The target is S-adenosylmethionine decarboxylase from Myxococcales.

Target sequence: MECDGPSLRDRARVEAFIDTVMGALSLRAAAPRMVHVFPGHAGVTALELLTESHLAIHTFPEHGALTLNLYCCKRRPSFDWAVALREAFGAKRVVVRELRREVEGPRP

Starting nanobody, numbered sequentially along the chain: QVQLVESGGGLVQAGDSLRLSCAASGRDFSDYDMGWFRQALGKEREFVAVIFAKLGLTYYTDSVKGRFTISRDNAKNTVYLQMNSLKPEDTAVYYCARYRAGRNVKVQDPSDIDYWGQGTQVTVSS

Folding the sequences together gives this model.
Amino acid sequence: MECDGPSLRDRARVEAFIDTVMGALSLRAAAPRMVHVFPGHAGVTALELLTESHLAIHTFPEHGALTLNLYCCKRRPSFDWAVALREAFGAKRVVVRELRREVEGPRP
Amino acid sequence: QVQLVESGGGLVQAGDSLRLSCAASGRDFSDYDMGWFRQALGKEREFVAVIFAKLGLTYYTDSVKGRFTISRDNAKNTVYLQMNSLKPEDTAVYYCARYRAGRNVKVQDPSDIDYWGQGTQVTVSS
């Protein structure tokens, strides 16, 4: 993933992006957001404990990379991650993987 | 106190375009997320689009995605809704809205709106 390095060090930008995602997907925080900026490359880690799930974001300015994990208990509205990440962080390549966890009931 | 005044509504034919404007009064316009909702006759007020203050990101309800564009001009304290390829089902009163400050704002939830405009009618004939 290729992103603008300076934007990946910007804690306020990371937090604003999380706010955008939460608003668009109707996610509710259950606790204050945890944010840490690491010494050295100034990577930002933020964790949102949500009422039904969690959201975590990690930036790696030294690699020009960002990872985001969103665990959802419910199906959420569609969200164009590639566009949003490009506008927020200059992301040139975005890979989105959706992993579904299903409990299968009895089969006929 | 904040006042939101919409303009630009009217009667048009299917396929036409319209641009709605919303002039906001008050301070700190650039600090607030702004949106558009609409209400068709006999229906609940529904979310159309939002533009976020900090990053300028936008988000749309699925039925207007690709046809409508929300934008803002912070120097003029104005929010716009460009509506292209209008359809009869777009007929509604369109309301400008300012979201409350703070966290846990749900963009589709009318209860998270601090201020509403008076609305402007858009009618799309077939």

Every structure and every effect on binding described here is a computer prediction, and none has been measured.

## Step 1: Leu55 and Tyr59

The swaps p.Leu55Gln and p.Tyr59Asp both fall in the binder's CDR2. Leu55 lies against the target's helical residues Arg13, Ala16 and Phe17, while Tyr59 covers target Ala24 and Phe79 and hydrogen-bonds to the Ser78 backbone.

The pair is predicted to be strongly deleterious, and the starting design remains the incumbent. No reliable binding mode emerges. Both swaps put polar groups against largely nonpolar surface, which may explain the loss.

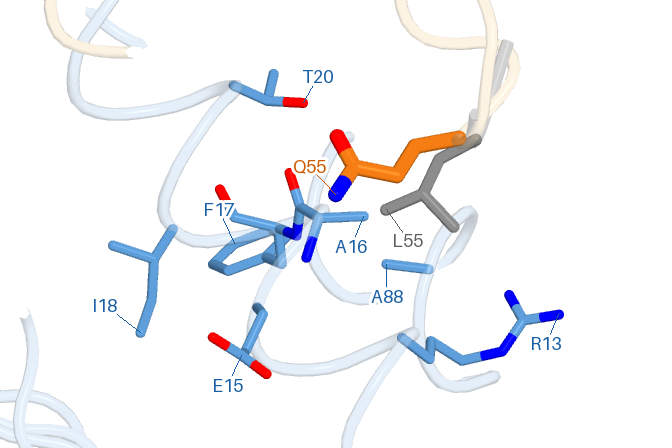
The p.Leu55Gln variant laid onto the earlier pose near target Arg13, Ala16 and Phe17, with the old side chain gray, the new one orange and target residues blue. Dashes in these pictures mark polar contacts in a single prediction; a bond that most other predictions lack is treated as absent in the text.

## Step 2: Leu55, Asn104 and Lys106

Here p.Leu55Val shortens the leucine beside target Phe17, while p.Asn104Asp and p.Lys106Asp add acids to CDR3. Asn104 touches target Arg28 and Ala29 and hydrogen-bonds to the Ala29 backbone. Lys106 rests on target Ser26, near the like charge of Arg28.

The variant ranks far lower, and its placement is uncertain. Acids might seem suited to Arg28, but valine has less reach than leucine, and aspartate lacks asparagine's hydrogen-bond donor. Either change could outweigh improved charge matching.

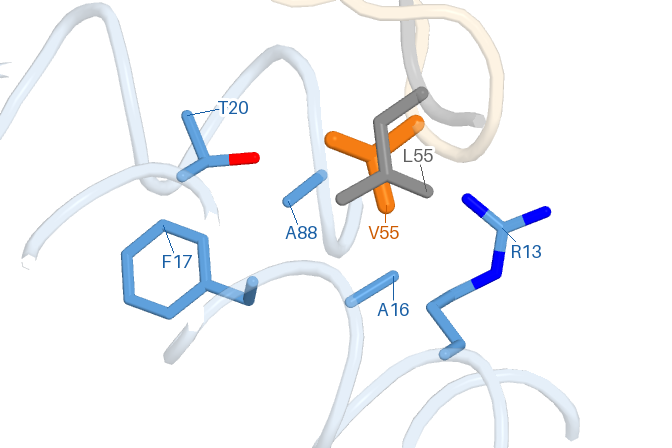
The p.Leu55Val swap beside target Arg13, Ala16 and Phe17.

## Step 3: Phe52, Leu57 and Tyr59

This step combines p.Phe52Arg, p.Leu57Phe and p.Tyr59Arg in CDR2. Phe52 sits on target Thr20, Leu57 spans target Phe17, Thr20 and Glu87, and Tyr59 covers Ala24 and Phe79.

A large predicted loss follows, without a dependable pose. Two aromatic rings give way to charged side chains over a mostly uncharged patch, a plausible mismatch, though the added bulk at 57 could also contribute.

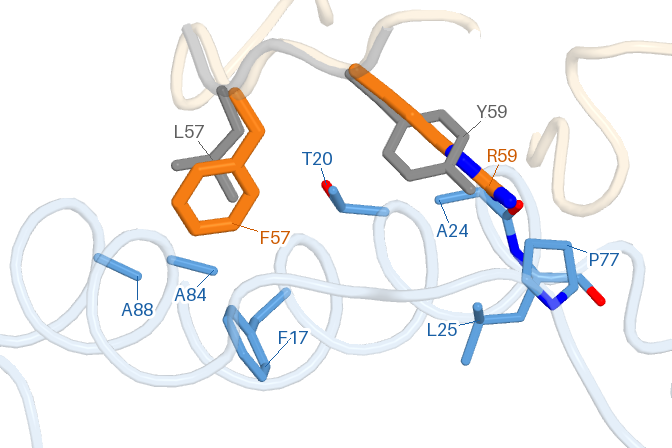
The p.Leu57Phe and p.Tyr59Arg swaps laid onto the earlier pose, near target Phe17, Thr20 and Ala24.

## Step 4: Phe52, Leu55 and Arg103

The swaps are p.Phe52Glu, p.Leu55Ser and p.Arg103Met. The first two replace residues lying along the target helix from Arg13 to Thr20. The third removes a CDR3 charge close to the target's Arg33.

This design ranks far below the incumbent and cannot be placed with confidence. Any relief of repulsion is probably small beside the loss of two hydrophobic side chains.

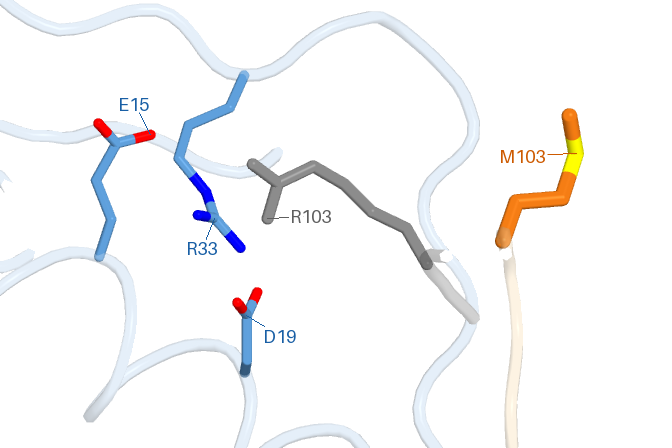
The p.Arg103Met swap laid onto the earlier pose, near target Glu15, Asp19 and Arg33.

## Step 5: Phe52, Lys106 and Asp109

Next come p.Phe52Trp, p.Lys106Asp and p.Asp109Asn. Phe52 touches only target Thr20, Lys106 meets target Ser26 near Arg28, and Asp109 in CDR3 has no lasting target contact.

The combination is predicted to be beneficial and becomes the incumbent. Trp52 extends across target Thr20, Gly23 and Ala24, and Asp106 hydrogen-bonds to Ser26. Asn109 stays out of contact, while the binder's unchanged Arg103 gains a hydrogen bond to the target's Ala31 backbone. Broader coverage of the helix and less repulsion from Arg28 are both plausible causes. Since Asp106 also appears in step 2, it is unlikely to explain that loss alone.

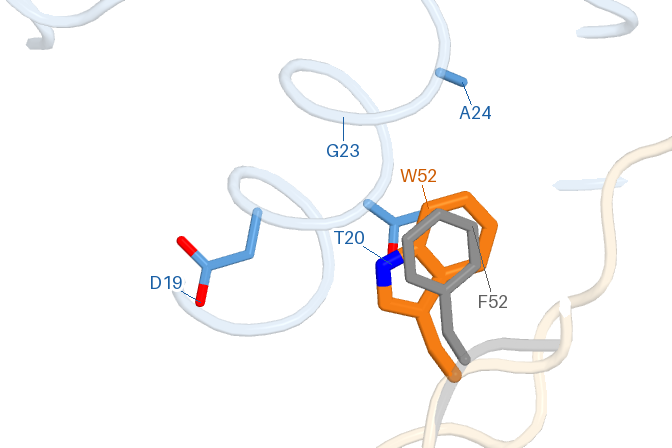
The p.Phe52Trp swap against target Thr20, Gly23 and Ala24.

## Step 6: Leu57 and Arg103

This step pairs p.Leu57Thr with p.Arg103Lys. In the incumbent, Leu57 touches target Phe17, Thr20, Ala84 and Glu87. Arg103, although near target Arg33, bonds to the Ala31 backbone and forms a salt bridge with Glu48.

The result is a predicted loss. Thr57 retains only Glu87, and Lys103 holds no steady contact. A new hydrogen bond from the binder's Thr58 backbone to Glu87 does not compensate. Leucine's nonpolar reach and arginine's branched hydrogen-bonding head may both matter, and positive charge alone does not preserve the salt bridge.

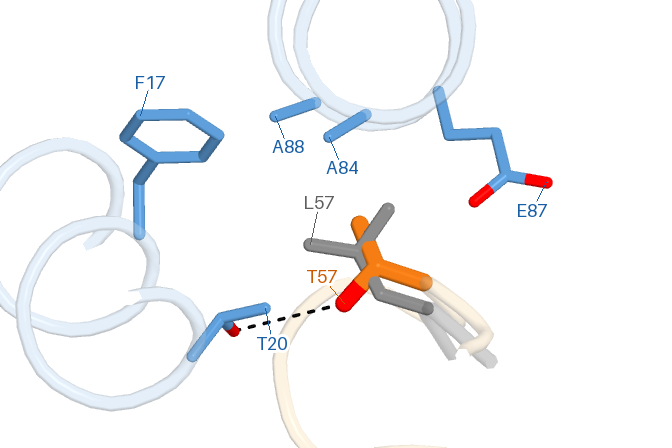
The p.Leu57Thr swap among target Phe17, Thr20, Ala84 and Glu87.

## Step 7: Lys54 and Tyr59

In CDR2, p.Lys54Tyr replaces a residue resting on target Ala16, and p.Tyr59Asn replaces the ring that lies over Ala24 and Phe79 and bonds to the Ser78 backbone.

The design ranks much lower, with no trustworthy pose. Asparagine can form hydrogen bonds but lacks tyrosine's length and flat surface. That shortfall would also fit the losses with aspartate and arginine here, although each comes with other swaps.

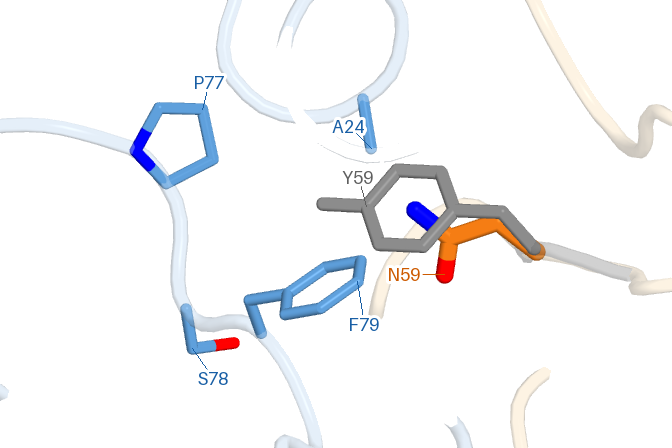
The p.Tyr59Asn swap near target Ala24, Ser78 and Phe79.

## Step 8: Gly56, Asn104 and Val105

The swaps p.Gly56Arg and p.Val105Leu enlarge residues at the interface edge, where Gly56 grazes target Glu87 and Val105 brushes Met22 and Gly23. Alongside them, p.Asn104Thr removes the amide beside the target's Ala29 backbone.

Together they are predicted to be strongly deleterious, and the binding mode is unresolved. Losing the Asn104 hydrogen bond could be responsible, as could replacing a glycine that may help CDR2 turn.

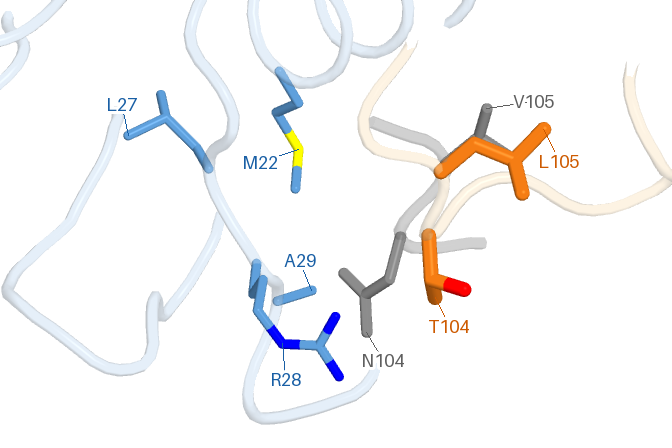
The p.Asn104Thr and p.Val105Leu swaps laid onto the earlier pose, near target Met22, Arg28 and Ala29.

## Step 9: Leu55 and Leu57

With p.Leu55Pro and p.Leu57Phe, both leucines that meet the target's Phe17 are replaced by other nonpolar residues.

The predicted loss is large, and no convincing complex forms in the model. Hydrophobicity alone seems insufficient here: proline constrains the loop backbone, and phenylalanine may be too bulky between the target's two helices.

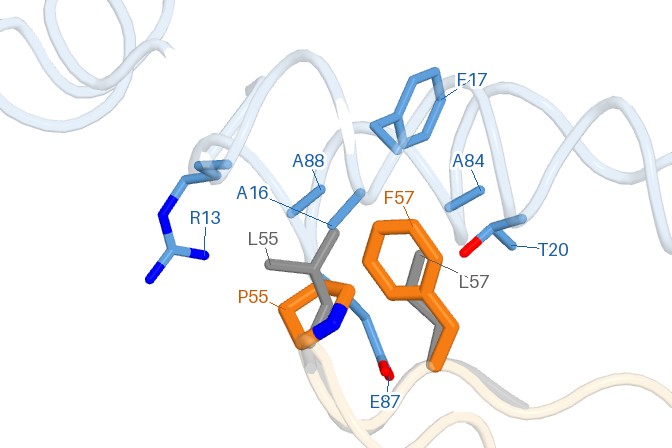
The p.Leu55Pro and p.Leu57Phe swaps laid onto the earlier pose, near target Ala16, Phe17, Thr20 and Glu87.

## Step 10: Arg103 and Val105

In CDR3, p.Arg103Phe replaces the partner of target Ala31 and Glu48, and p.Val105Gln alters a residue in marginal contact with Met22 and Gly23.

The variant falls far below the incumbent in rank, and its pose is unreliable. Phenylalanine can make neither of arginine's polar interactions, a likely cost, though the glutamine's share is unknown.

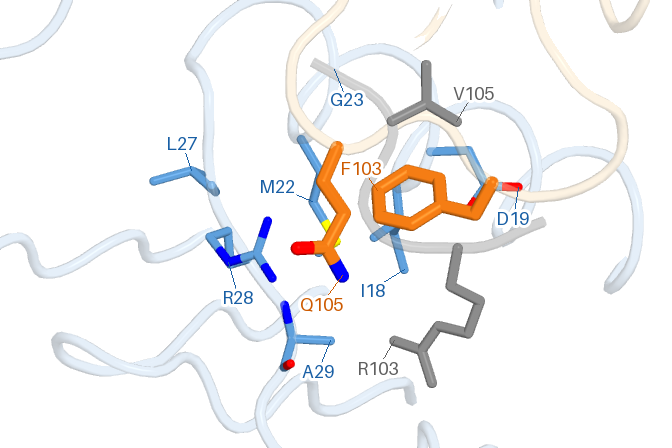
The p.Arg103Phe and p.Val105Gln swaps laid onto the earlier pose, near target Asp19, Met22 and Gly23.

## Step 11: Asp106 and Val107

The swaps p.Asp106Gln and p.Val107Ile each lengthen a CDR3 side chain. Asp106 hydrogen-bonds to target Ser26, while Val107 sits on Gly23 and shares a backbone-to-backbone hydrogen bond with it.

This pair ranks lower. Gln106 still touches Ser26 and Ile107 reaches both Gly23 and Ala24, but both hydrogen bonds disappear. The larger side chains may hold the loop slightly off the target, trading well-aligned bonds for extra surface contact.

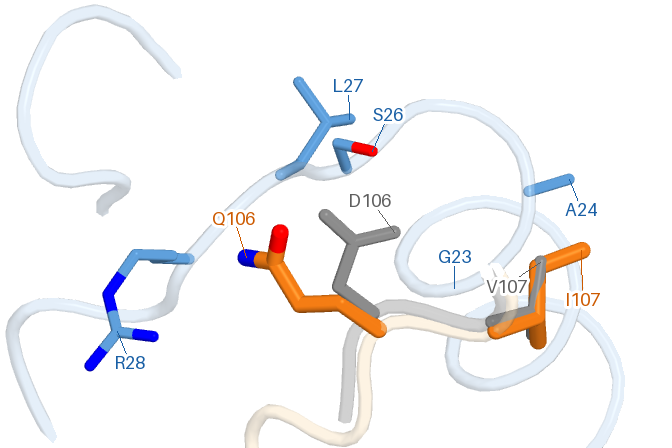
The p.Asp106Gln and p.Val107Ile swaps beside target Gly23, Ala24 and Ser26.

## Step 12: Arg103 and Asn104

Here p.Arg103Val and p.Asn104Tyr replace the neighbors that bond to the target backbone at Ala31 and Ala29, with Arg103 also pairing with Glu48.

The step is predicted to be highly deleterious and leaves the binder without a well-defined position. Valine offers no polar group, and tyrosine's hydroxyl lies much farther out than asparagine's amide, so this target loop probably loses both partners.

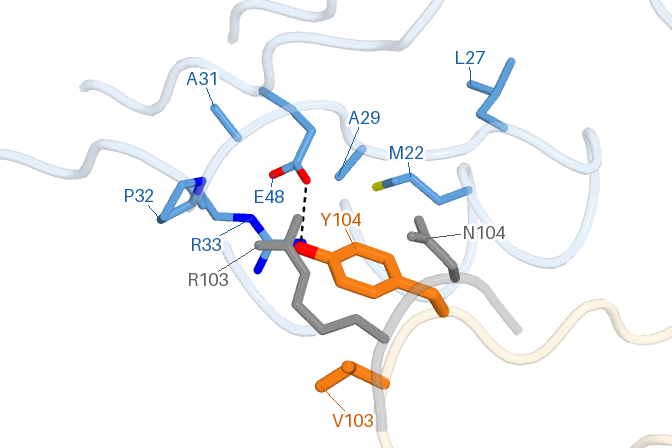
The p.Arg103Val and p.Asn104Tyr swaps near target Ala29, Ala31, Arg33 and Glu48.

## Step 13: Gly56 and Val107

The swap p.Gly56His adds a side chain near target Glu87, which the glycine only skims. Its companion, p.Val107Ser, changes the residue seated on and backbone-bonded to Gly23.

A large predicted loss results, with no credible pose. Serine could in principle keep the backbone bond, but gives up valine's nonpolar cover. Histidine may also strain CDR2, as arginine may in step 8.

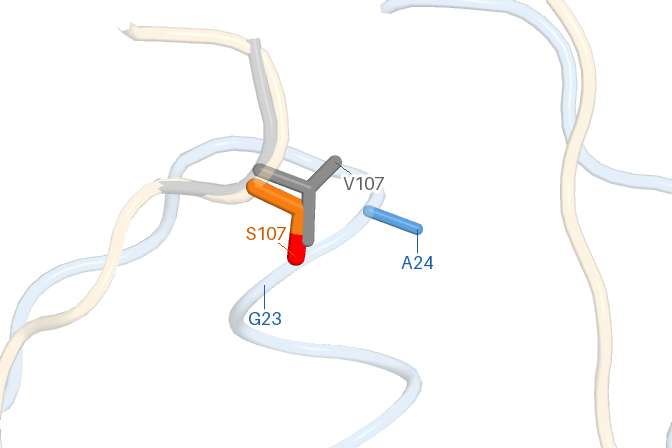
The p.Val107Ser swap laid onto the earlier pose, beside target Gly23 and Ala24.

## Step 14: Leu55 and Asp106

This step applies p.Leu55Phe at the contact with target Arg13, Ala16 and Phe17, and p.Asp106Glu at the hydrogen bond to Ser26.

The design ranks far lower, and the model cannot settle on a complex. Both swaps keep the chemical class while adding size, which points to fit as the problem. Glutamate may overshoot Ser26, as glutamine appears to.

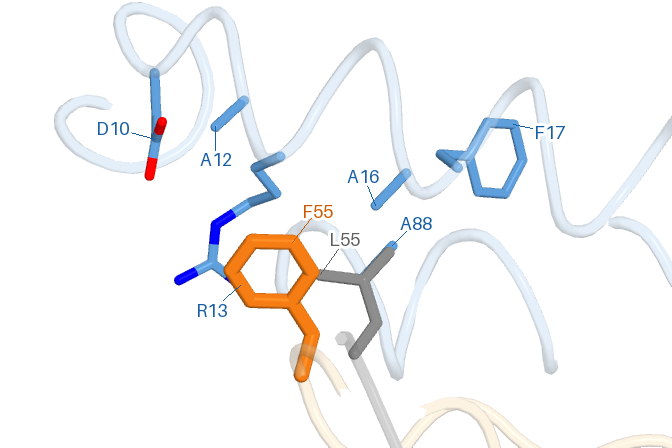
The p.Leu55Phe swap near target Arg13, Ala16 and Phe17.

## Step 15: Asp31 and Gln108

The swaps are p.Asp31Lys in CDR1 and p.Gln108Arg in CDR3. Asp31 has no persistent target contact, and Gln108 only brushes target Ala24 and Pro77.

The pair brings a predicted gain and becomes the incumbent. Arg108 hydrogen-bonds to the Ala24 backbone and lies against Pro77, while the binder's Trp52 loses its Ala24 contact. Arginine's reach may let it engage a free carbonyl at the helix end. Lys31 stays out of contact, but an indirect contribution cannot be excluded.

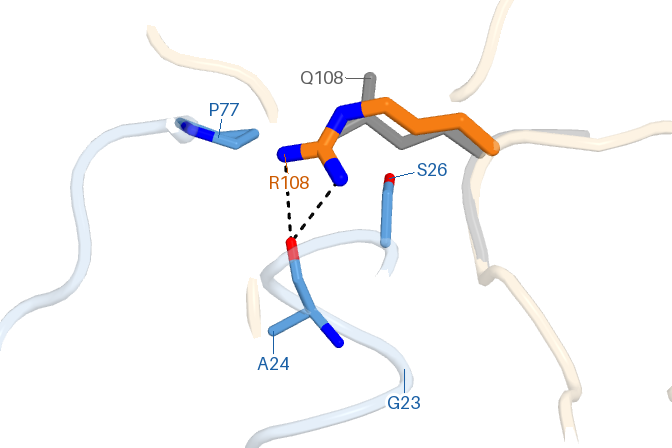
The p.Gln108Arg swap beside target Ala24 and Pro77.

## Step 16: Trp52 and Asp106

Here p.Trp52Phe restores the original ring at a position now touching only target Thr20, and p.Asp106Ser replaces the hydrogen-bond partner of Ser26.

The change is predicted to be neutral, so the incumbent stays. Phe52 keeps Thr20, Ser106 keeps the Ser26 bond, and the binder's Val107 adds contact with Ala24. This suggests that either ring serves at 52, and that a short polar side chain matters more than negative charge at 106.

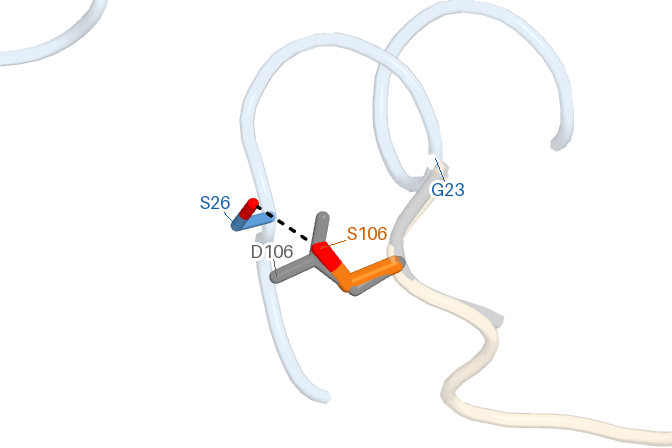
The p.Asp106Ser swap near target Gly23 and Ser26.

## The design and the target's preferences

The best design comes from step 15 and carries p.Asp31Lys, p.Phe52Trp, p.Lys106Asp, p.Gln108Arg and p.Asp109Asn. It ranks far higher than the start, with a moderately confident predicted interface that also includes a hydrogen bond from framework Asp62 to target Ser78.

Final sequence: QVQLVESGGGLVQAGDSLRLSCAASGRDFSKYDMGWFRQALGKEREFVAVIWAKLGLTYYTDSVKGRFTISRDNAKNTVYLQMNSLKPEDTAVYYCARYRAGRNVDVRNPSDIDYWGQGTQVTVSS

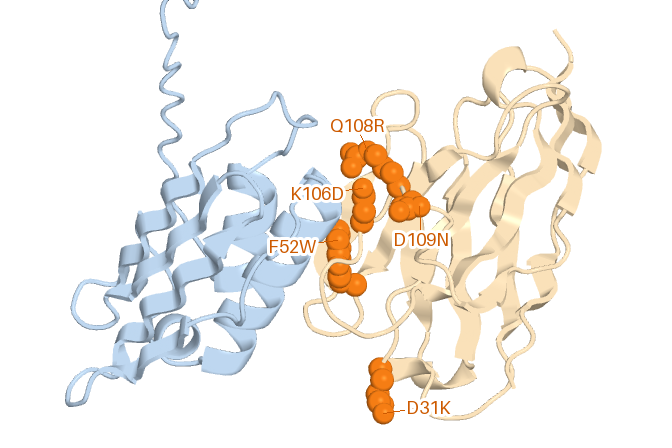
The whole final complex, with the target pale blue, the binder pale orange and side chains that differ from the start as orange spheres.

Because every step changes several residues, preferences at single positions are inferences. In CDR2, the predictions favor closely fitted nonpolar cover: leucines at 55 and 57 around target Phe17, tryptophan or phenylalanine at 52 over Thr20, and Tyr59 across Ala24 and Phe79 with its bond to Ser78. Lys54 and Gly56 have no supported replacement.

In CDR3, they favor precise polar contacts, often with the target's backbone: Arg103 toward Glu48, Asn104 at Ala29, aspartate or serine at 106 beside Ser26, Val107 on Gly23, and Arg108 at Ala24 and Pro77. They weigh against charged or small polar residues in place of CDR2's rings and leucines, added bulk at 55 to 57, longer side chains at 106 and 107, and removal of the hydrogen-bond donors at 103 and 104.